Scientist: How does a nanobody grip a site where hydrophobic side chains lie among charged ones, without burying polar groups unpaired? The target is an N-acetyltransferase domain-containing protein.

Target sequence: MDYHVKEFTDLTTKEFLEIVKLRIAVFVVEQNCPYQEVDEADERAWHTWLQEGTTIIGYTRIIDKGDTVTFGRVLINPDYRGKKLGQKLVAKTLKVVEDKYPNRPIVIGAQAHLADFYGSFGFERISEVYLEDDIPHVDMKKTN

Starting nanobody: EVQLVESGGGLVQAGGSLRLSCVASGITLDSPNLAWYRQPPGNERDWVATIYLNYLYYADSVKGRFTVSRDNAKNTLYLQMNSLEPEDTATYYCWDANNRIWGQGTLVTVSS

Backbone model:
């Protein structure tokens, strides 16, 4: 199991294709949520993923927001769920953020029912629950 | 039609137990991201319990008393509620975050 971290311009065409296939399969198809999932932020992001052989098994996207850093598109390949990879993926993502953006706070929008999952990494709630596309969310912050 | 249907609610005495079921139809309930919420009378909907990627989480108010589980063969999410208190009175909803579907709710009333 390998971990990869690349800026957009360092991705091979094949790597980006596999990333987008997985993101669309999870966030659009599985979640029944039609929207423009691939966006311009991909060009300015760090793309991170766990890989087993040639298969991407977990992925995140890190975006510099200026005052803060965020990450999103957190997914585990459906075929690899149940292997407790979620904590490993987030821990590795946070290490990348610490290394590349020292001293910047990390702010994420989390689904509200996942607040304790992110809390286990030191995130704290900084907003009330709000709806985004009918899904309850809460903003959370971790000092870096 | 894709639906989540809760059942098992009702009137129960304080200290009692209930088991809520949430049955999916029109989809398979194999989502990695399932939760229970509840809405007490006159209040906002509050988070109760989560199954996420085999991780289980509980609100502090129910920890040790409630257990969330699933049976994929029956296409069902469960909430076992023990040692019920009057403060547990609410309409309980299941939430499938992957399919973005709320259930219709089932009312639980805990009398003192």
């Amino acid at each position: 199991m390998d971990y990869h971290v690349k800026e957009f311009t360092d991705l091979t065409t094949k790597e980006f294709l596999e990333i987008v296939k997985l993101r669309i399969a999870v966030f659009v198809v599985e979640q029944n949520c039609p929207y423009q999932e691939v966006d311009e932020a991909d060009e300015r992001a760090w793309h991170t993923w766990l890989q087993e052989g040639t298969t991407i098994i977990g992925y995140t996207r890190i975006i510099d927001k200026g005052d803060t850093v965020t990450f999103g598109r957190v997914l585990i390949n459906p075929d690899y769920r149940g292997k407790k990879l979620g904590q490993k993926l987030v821990a590795k993502t946070l290490k990348v953020v610490e290394d590349k953006y020292p001293n910047r706070p990390i702010v994420i929008g989390a689904q509200a029912h996942l607040a304790d999952f992110y809390g286990s990494f030191g995130f704290e709630r900084i907003s009330e629950v709000y709806l985004e596309d009918d899904i309850p969310h809460v903003d959370m912050k971790k000092t870096n | 039609e894709v639906q989540l249907v809760e059942s098992g609610g009702g009137l129960v005495q304080a200290g009692g137990s209930l088991r809520l079921s949430c049955v999916a139809s029109g989809i398979t309930l194999d989502s990695p991201n399932l939760a229970w919420y509840r809405q007490p009378p006159g209040n906002e909907r509050d988070w109760v319990a989560t199954i996420y990627l085999n991780y289980l989480y509980y609100a502090d108010s129910v920890k040790g008393r409630f257990t969330v589980s699933r049976d994929n063969a029956k296409n069902t999410l469960y909430l076992q509620m023990n040692s019920l208190e009057p403060e547990d009175t609410a309409t309980y909803y299941c939430w499938d975050a992957n399919n973005r579907i709320w259930g219709q709710g089932t009312l639980v009333t805990v009398s003192s």

Colleague: Every structure and binding effect here is a prediction, not an experimental finding. Numbering runs sequentially along each chain. Initially, the binder's Asn33, Ala35, Tyr37, Trp47 and Thr50 surround target His113. CDR2 covers target Leu114 and Phe117, while CDR3 reaches target Glu30 and Ile135. Each variant is compared with the parent, the best design so far.

Scientist: Do glycine in place of Asn54 and glutamine in place of Asn98 strengthen, weaken or preserve binding?

Colleague: They weaken it, by this estimate. In the parent, CDR2's Asn54 grazes target Gly82 and Lys84, and CDR3's Asn98 hydrogen-bonds to target Glu30. The variant has no reliable pose, leaving the cause unclear.

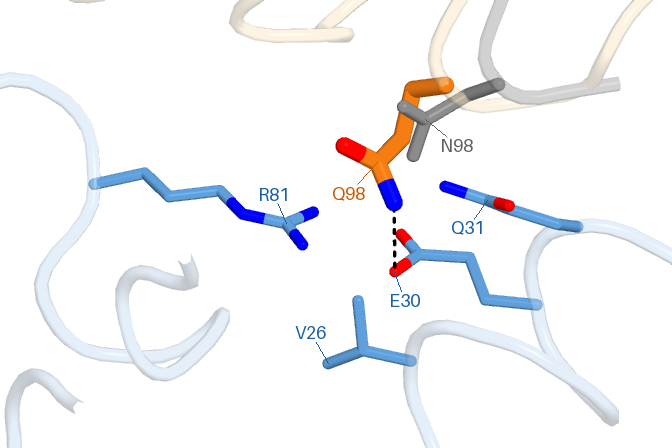
Glutamine in place of Asn98 near target Glu30 and Gln31, with the old side chain gray, the new orange and target residues blue. These views use one predicted model apiece and draw its polar contacts as dashes; some don't hold up in repeat predictions, and the text doesn't count them.

Scientist: In what direction, if any, do leucine in place of Pro32 and histidine in place of Tyr55 move binding?

Colleague: Sharply downward, as modelled. CDR1's Pro32 rests against target Arg81. CDR2's Tyr55 contacts target Phe117 and hydrogen-bonds to the target backbone at Lys84 and Gln87. Either fit may be disturbed, but no dependable pose emerges.

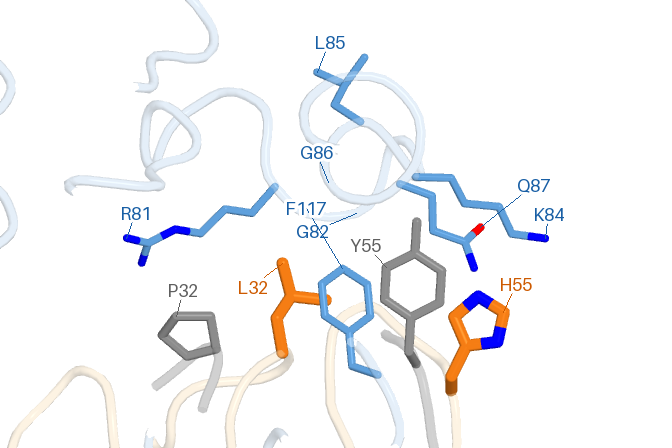
Leucine and histidine in place of Pro32 and Tyr55, near target Arg81, Lys84, Gln87 and Phe117.

Scientist: How does the variant with arginine in place of Asn33 and glutamine in place of Tyr55 stack up against the parent?

Colleague: Roughly level in predicted binding, so the parent stays. The nanobody docks differently. In CDR1, Asn33's hydrogen bonds to target Gln111 and His113 give way to the longer arginine's bonds to the target backbone at Gln31, Asn32 and Asp133. The glutamine only brushes target His113.

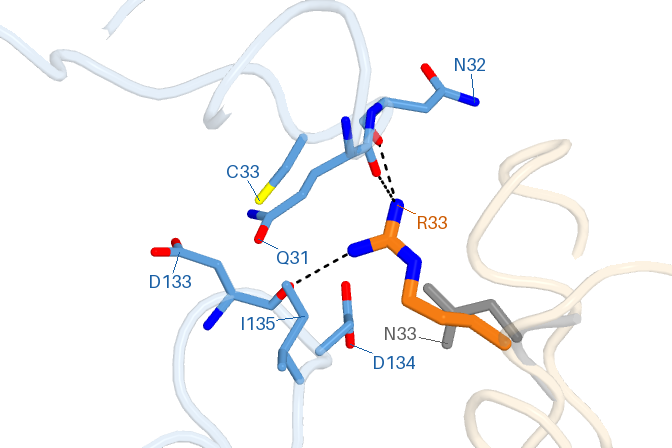
Arginine in place of Asn33 near target Gln31, Asn32 and Asp133, with the parent overlaid on the new pose.

Scientist: Do aspartate in place of Asn33 and methionine in place of Arg100 improve affinity?

Colleague: No, predicted affinity is steady, and neither is kept. The pose shifts again, with the aspartate skimming target Asp134 and Ile135. CDR3's Arg100 lies against target Cys33 and Ile135, whereas methionine finds no lasting partner. These contacts don't explain the tie.

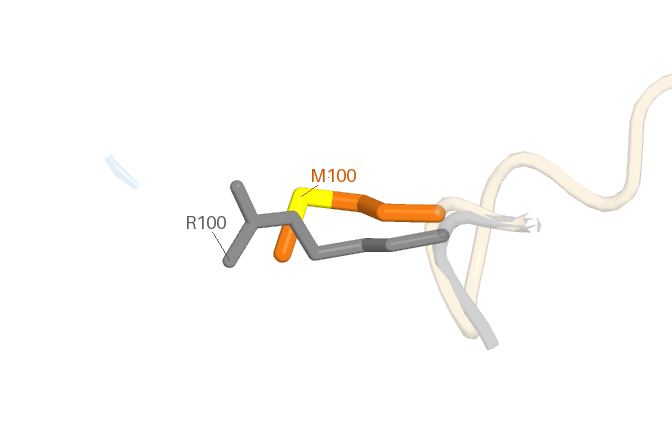
Methionine in place of Arg100, with the parent overlaid on the new pose and no target residue close enough to draw.

Scientist: What is your estimate for serine in place of Asn33 and asparagine in place of Tyr57?

Colleague: Much weaker predicted binding, with no settled pose. CDR2's Tyr57 covers target Asp116 and Phe117. Shortening both side chains may sacrifice that cover along with the hydrogen bonds to target Gln111 and His113.

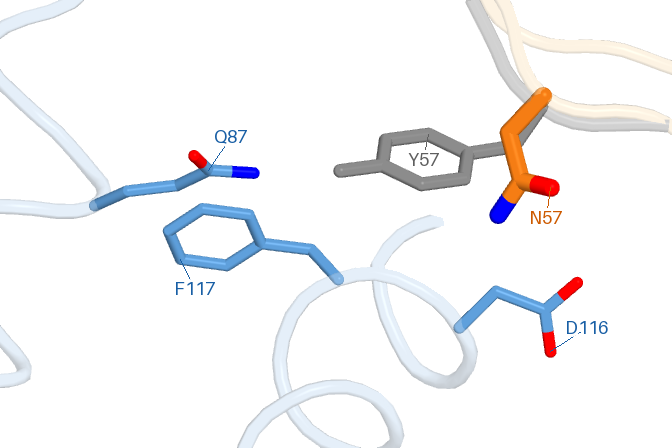
Asparagine in place of Tyr57, overlaid on the parent's pose near target Asp116 and Phe117.

Scientist: Which way does binding go with aspartate in place of Thr50 and isoleucine in place of Leu53?

Colleague: Steeply downward, in the prediction. In CDR2, Thr50 hydrogen-bonds to the backbone of target His113, and Leu53 leans on target Ile76 and Arg81. The variant cannot be placed reliably; burying a charge or moving the leucine's branch point could be costly.

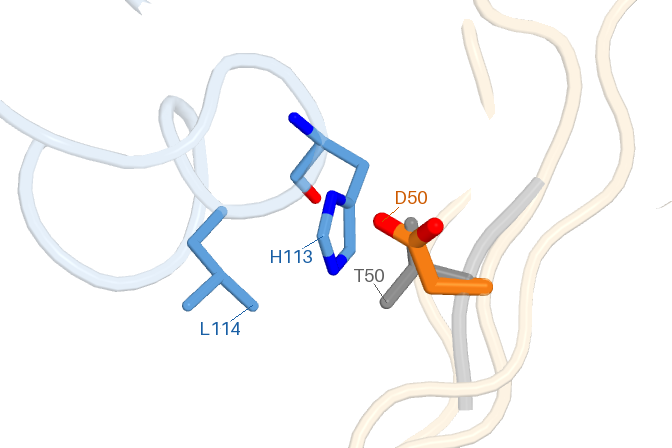
Aspartate in place of Thr50, overlaid on the parent's pose near target His113 and Leu114.

Scientist: How do glycine in place of Pro32 and phenylalanine in place of Trp95 compare with the parent?

Colleague: Ahead on computed binding, and both carry forward. Glycine gives up the contact with target Arg81. In CDR3, the smaller ring keeps target Ile135 and adds target His113, while the binder's Trp102 gains a hydrogen bond to the backbone of target Asp134. Less bulk may allow closer seating, though neither replacement is isolated.

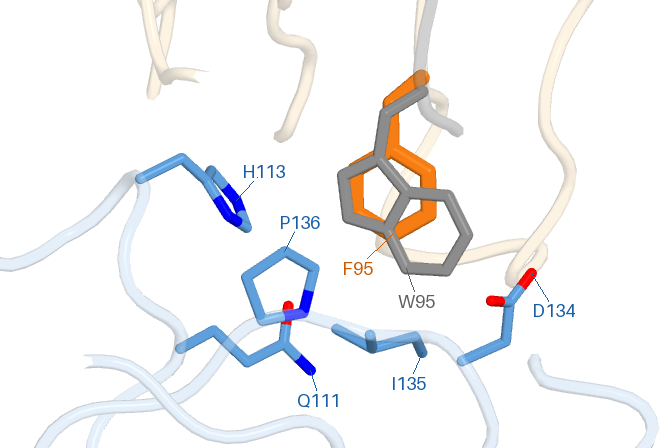
Phenylalanine in place of Trp95, near target His113 and Ile135.

Scientist: Does affinity improve with arginine in place of Thr50 and aspartate in place of Asn54?

Colleague: No, predicted affinity drops heavily, and the pose is uncertain. The parent's Thr50 still bonds to target His113's backbone, where arginine may be too bulky. Its Asn54 rests on target Lys84, but offering that lysine an opposite charge doesn't rescue the pair.

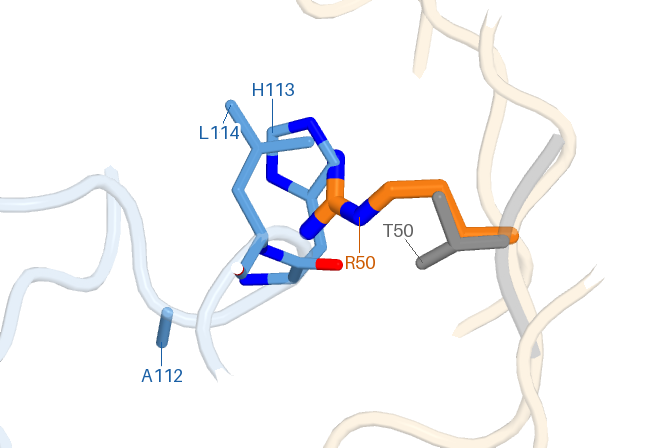
Arginine in place of Thr50, overlaid on the parent's pose near target Ala112, His113 and Leu114.

Scientist: Would tyrosine in place of Ser31 and lysine in place of Tyr52 strengthen, weaken or preserve binding?

Colleague: Greatly weaken it, by this estimate, leaving no trustworthy pose. CDR1's Ser31 hardly reaches target Arg81, but CDR2's Tyr52 sits on target Leu114 and Phe117. A charge probably suits that hydrophobic patch poorly, though the added ring may also interfere.

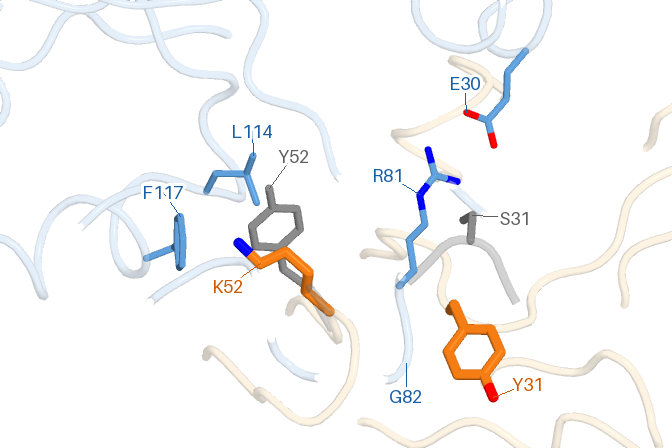
Tyrosine and lysine in place of Ser31 and Tyr52, overlaid on the parent's pose near target Arg81, Leu114 and Phe117.

Scientist: Where do phenylalanine in place of Tyr52 and serine in place of Tyr55 move binding?

Colleague: Predicted binding stays put, and so does the parent. Phenylalanine still covers target Leu114 and Phe117, suggesting the hydroxyl is dispensable. Serine loses Tyr55's hold on target Lys84 and merely grazes target Gln87, while the binder's Leu53 trades target Ile76 and Arg81 for Gly86.

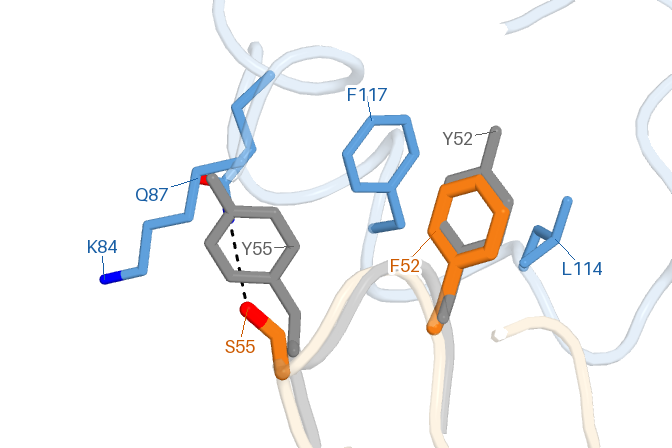
Phenylalanine and serine in place of Tyr52 and Tyr55, near target Lys84, Gln87, Leu114 and Phe117.

Scientist: How do glycine in place of Tyr55 and histidine in place of Tyr57 stack up?

Colleague: Far behind the parent in modelled binding, without a convincing pose. These tyrosines span target Lys84, Gln87, Asp116 and Phe117. Losing both may remove too much packing, and glycine may loosen CDR2.

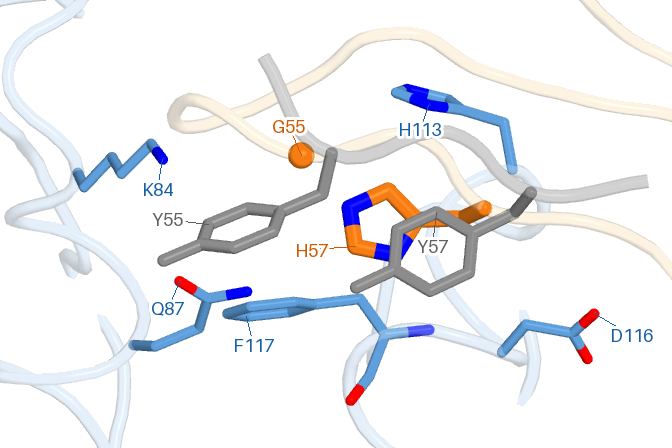
Glycine and histidine in place of Tyr55 and Tyr57, near target Lys84, Gln87, Asp116 and Phe117.

Scientist: Do alanine in place of Ser31 and arginine in place of Tyr52 improve affinity?

Colleague: No, computed affinity falls sharply, and the docking is unresolved. Alanine is a small change at a marginal contact with target Arg81, so suspicion again falls on a positive charge facing target Leu114 and Phe117.

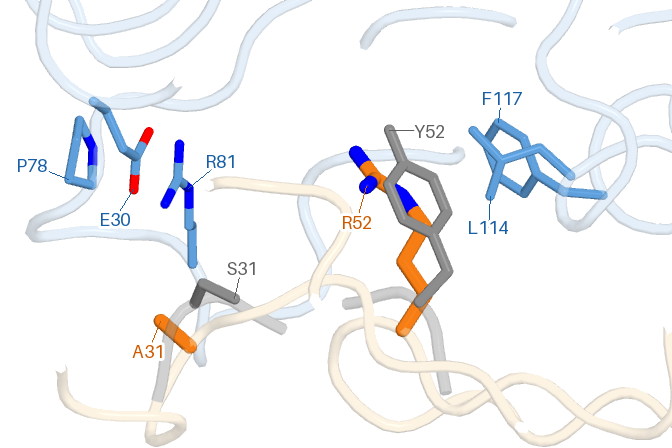
Alanine and arginine in place of Ser31 and Tyr52, overlaid on the parent's pose near target Arg81, Leu114 and Phe117.

Scientist: What do you expect from isoleucine in place of Phe95 and arginine in place of Asn99?

Colleague: Stronger binding, by this estimate, making this the parent. Isoleucine keeps target Ile135 but leaves target His113, which gains a hydrogen bond from the binder's Tyr37. In CDR3, arginine turns a glancing contact with target Glu30 into a salt bridge. Either replacement could account for the gain.

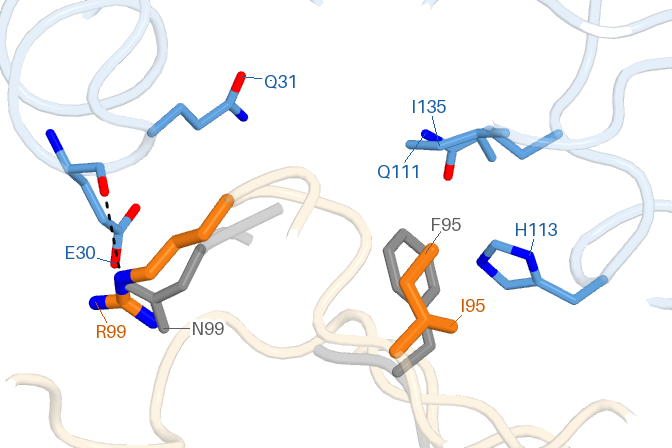
Isoleucine and arginine in place of Phe95 and Asn99, near target Glu30, His113 and Ile135.

Scientist: In what direction do proline in place of Gly32 and glutamine in place of Tyr57 take binding?

Colleague: Upward, as predicted, and both are kept. Proline restores packing against target Arg81 and may stiffen CDR1. Glutamine retains contact with target Asp116 and Phe117 and hydrogen-bonds to the latter's backbone. Together these may outweigh the loss of the binder's Arg99 salt bridge.

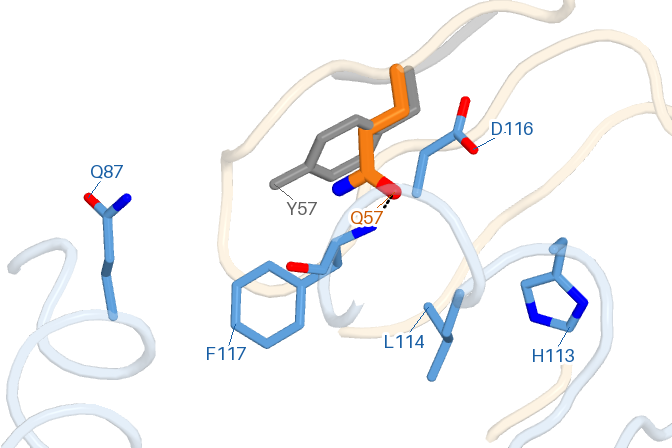
Glutamine in place of Tyr57, near target Asp116 and Phe117.

Scientist: How do tyrosine in place of Gln57 and proline in place of Asn98 fare against the parent?

Colleague: Far behind on predicted binding. In an altered pose, tyrosine lies against target Ala112, His113, Val129 and Pro136. Asn98's hydrogen bonds to target Glu30 and Gln31 give way to a bond from proline's backbone to target Asn32. Earlier parents accommodate this tyrosine, so proline may be distorting CDR3.

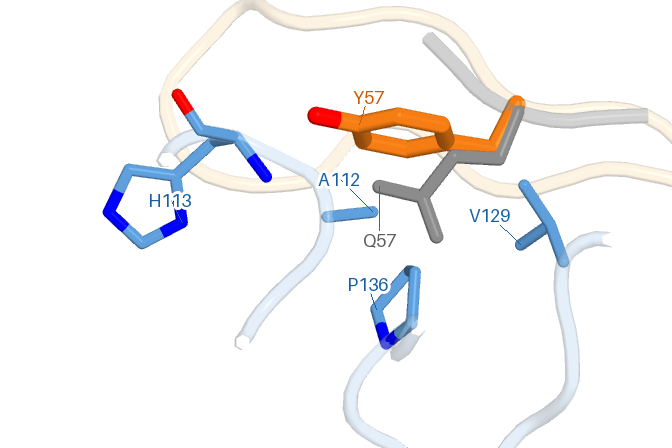
Tyrosine in place of Gln57 near target Ala112, His113, Val129 and Pro136, with the parent overlaid on the new pose.

Scientist: Is affinity improved by valine in place of Ala35 and leucine in place of Ala97?

Colleague: No, modelled affinity drops a long way. Valine keeps CDR1's contact with target His113, and leucine in CDR3 presses on target His113 and Ile135, which alanine only skims. But the binder's Tyr37 loses its packing and hydrogen bonds with that histidine, suggesting the added bulk displaces it.

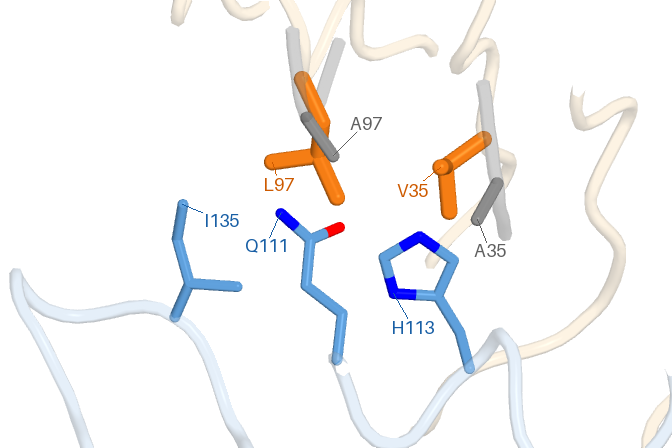
Valine and leucine in place of Ala35 and Ala97, near target Gln111, His113 and Ile135.

Scientist: Do aspartate in place of Asn98 and asparagine in place of Arg99 strengthen, weaken or preserve binding?

Colleague: They strengthen it, by this estimate, and both carry forward. Aspartate rests against target Gln31 without the former hydrogen bonds, and binder position 99 remains peripheral. The benefit may be indirect, since the binder's Arg100 now bonds to target Gln31's backbone and contacts target Asp133.

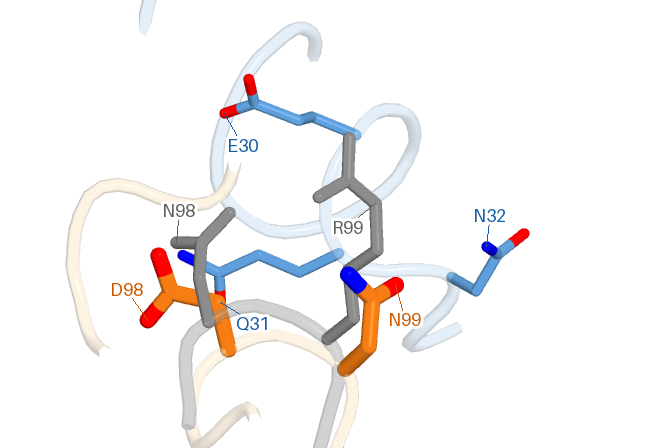
Aspartate and asparagine in place of Asn98 and Arg99, near target Glu30, Gln31 and Asn32.

Scientist: Which way do serine in place of Ala35 and leucine in place of Asp98 move binding?

Colleague: Far downward, in the prediction, with no clear pose. Serine adds a hydroxyl where alanine fits against target His113, and leucine puts a hydrophobic group where aspartate meets the target's polar Gln31. Either could be a mismatch.

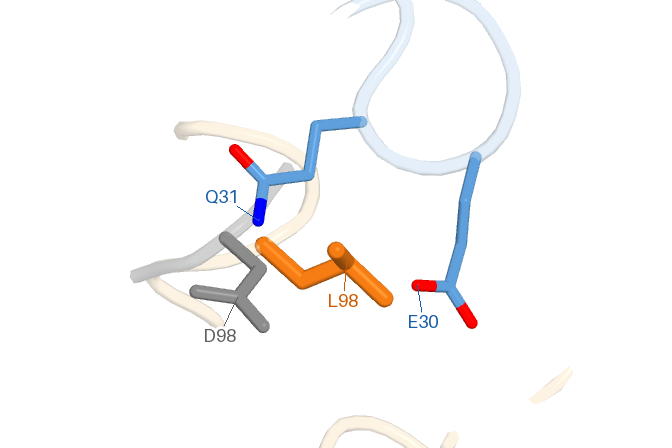
Leucine in place of Asp98, overlaid on the parent's pose near target Glu30 and Gln31.

Scientist: Which design is best overall?

Colleague: The one with glutamine in place of Tyr57, isoleucine in place of Trp95 and aspartate in place of Asn98. It is predicted to bind far better than the start, with a confidently modelled interface.

Final sequence: EVQLVESGGGLVQAGGSLRLSCVASGITLDSPNLAWYRQPPGNERDWVATIYLNYLQYADSVKGRFTVSRDNAKNTLYLQMNSLEPEDTATYYCIDADNRIWGQGTLVTVSS

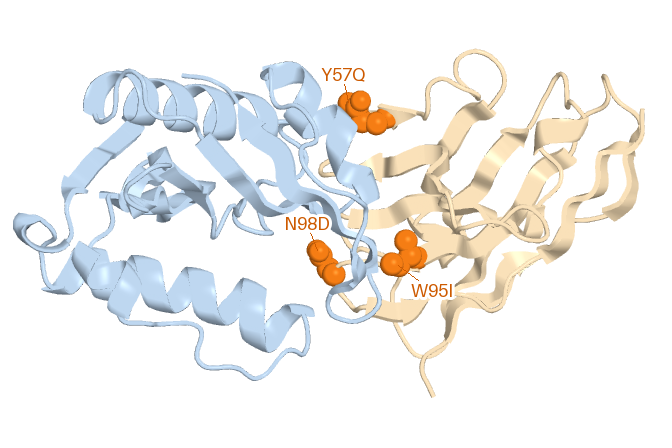
The final complex, with the target pale blue, the binder pale orange and side chains that differ from the start as orange spheres.

Scientist: What does this target want from a binder?

Colleague: The predictions favor enclosing target His113 with the binder's small Ala35, aromatic Trp47 and hydrogen-bonding Asn33, Tyr37 and Thr50. In CDR2, they favor an aromatic ring at 52 over target Leu114 and Phe117, and glutamine at 57 beside target Asp116. The binder's Tyr55 bonds to the target backbone, though some variants hold level without it. In CDR3, they favor a compact hydrophobe at 95 against target Ile135, a short polar residue at 98, and Arg100 reaching the target backbone at Gln31 and Asn32.

Because the replacements come in pairs, individual preferences remain inferences. On the binder, the predictions argue against charge at 50, positive charge at 52, enlarging 35 and 97 together, shrinking 55 and 57 together, and proline or leucine at 98.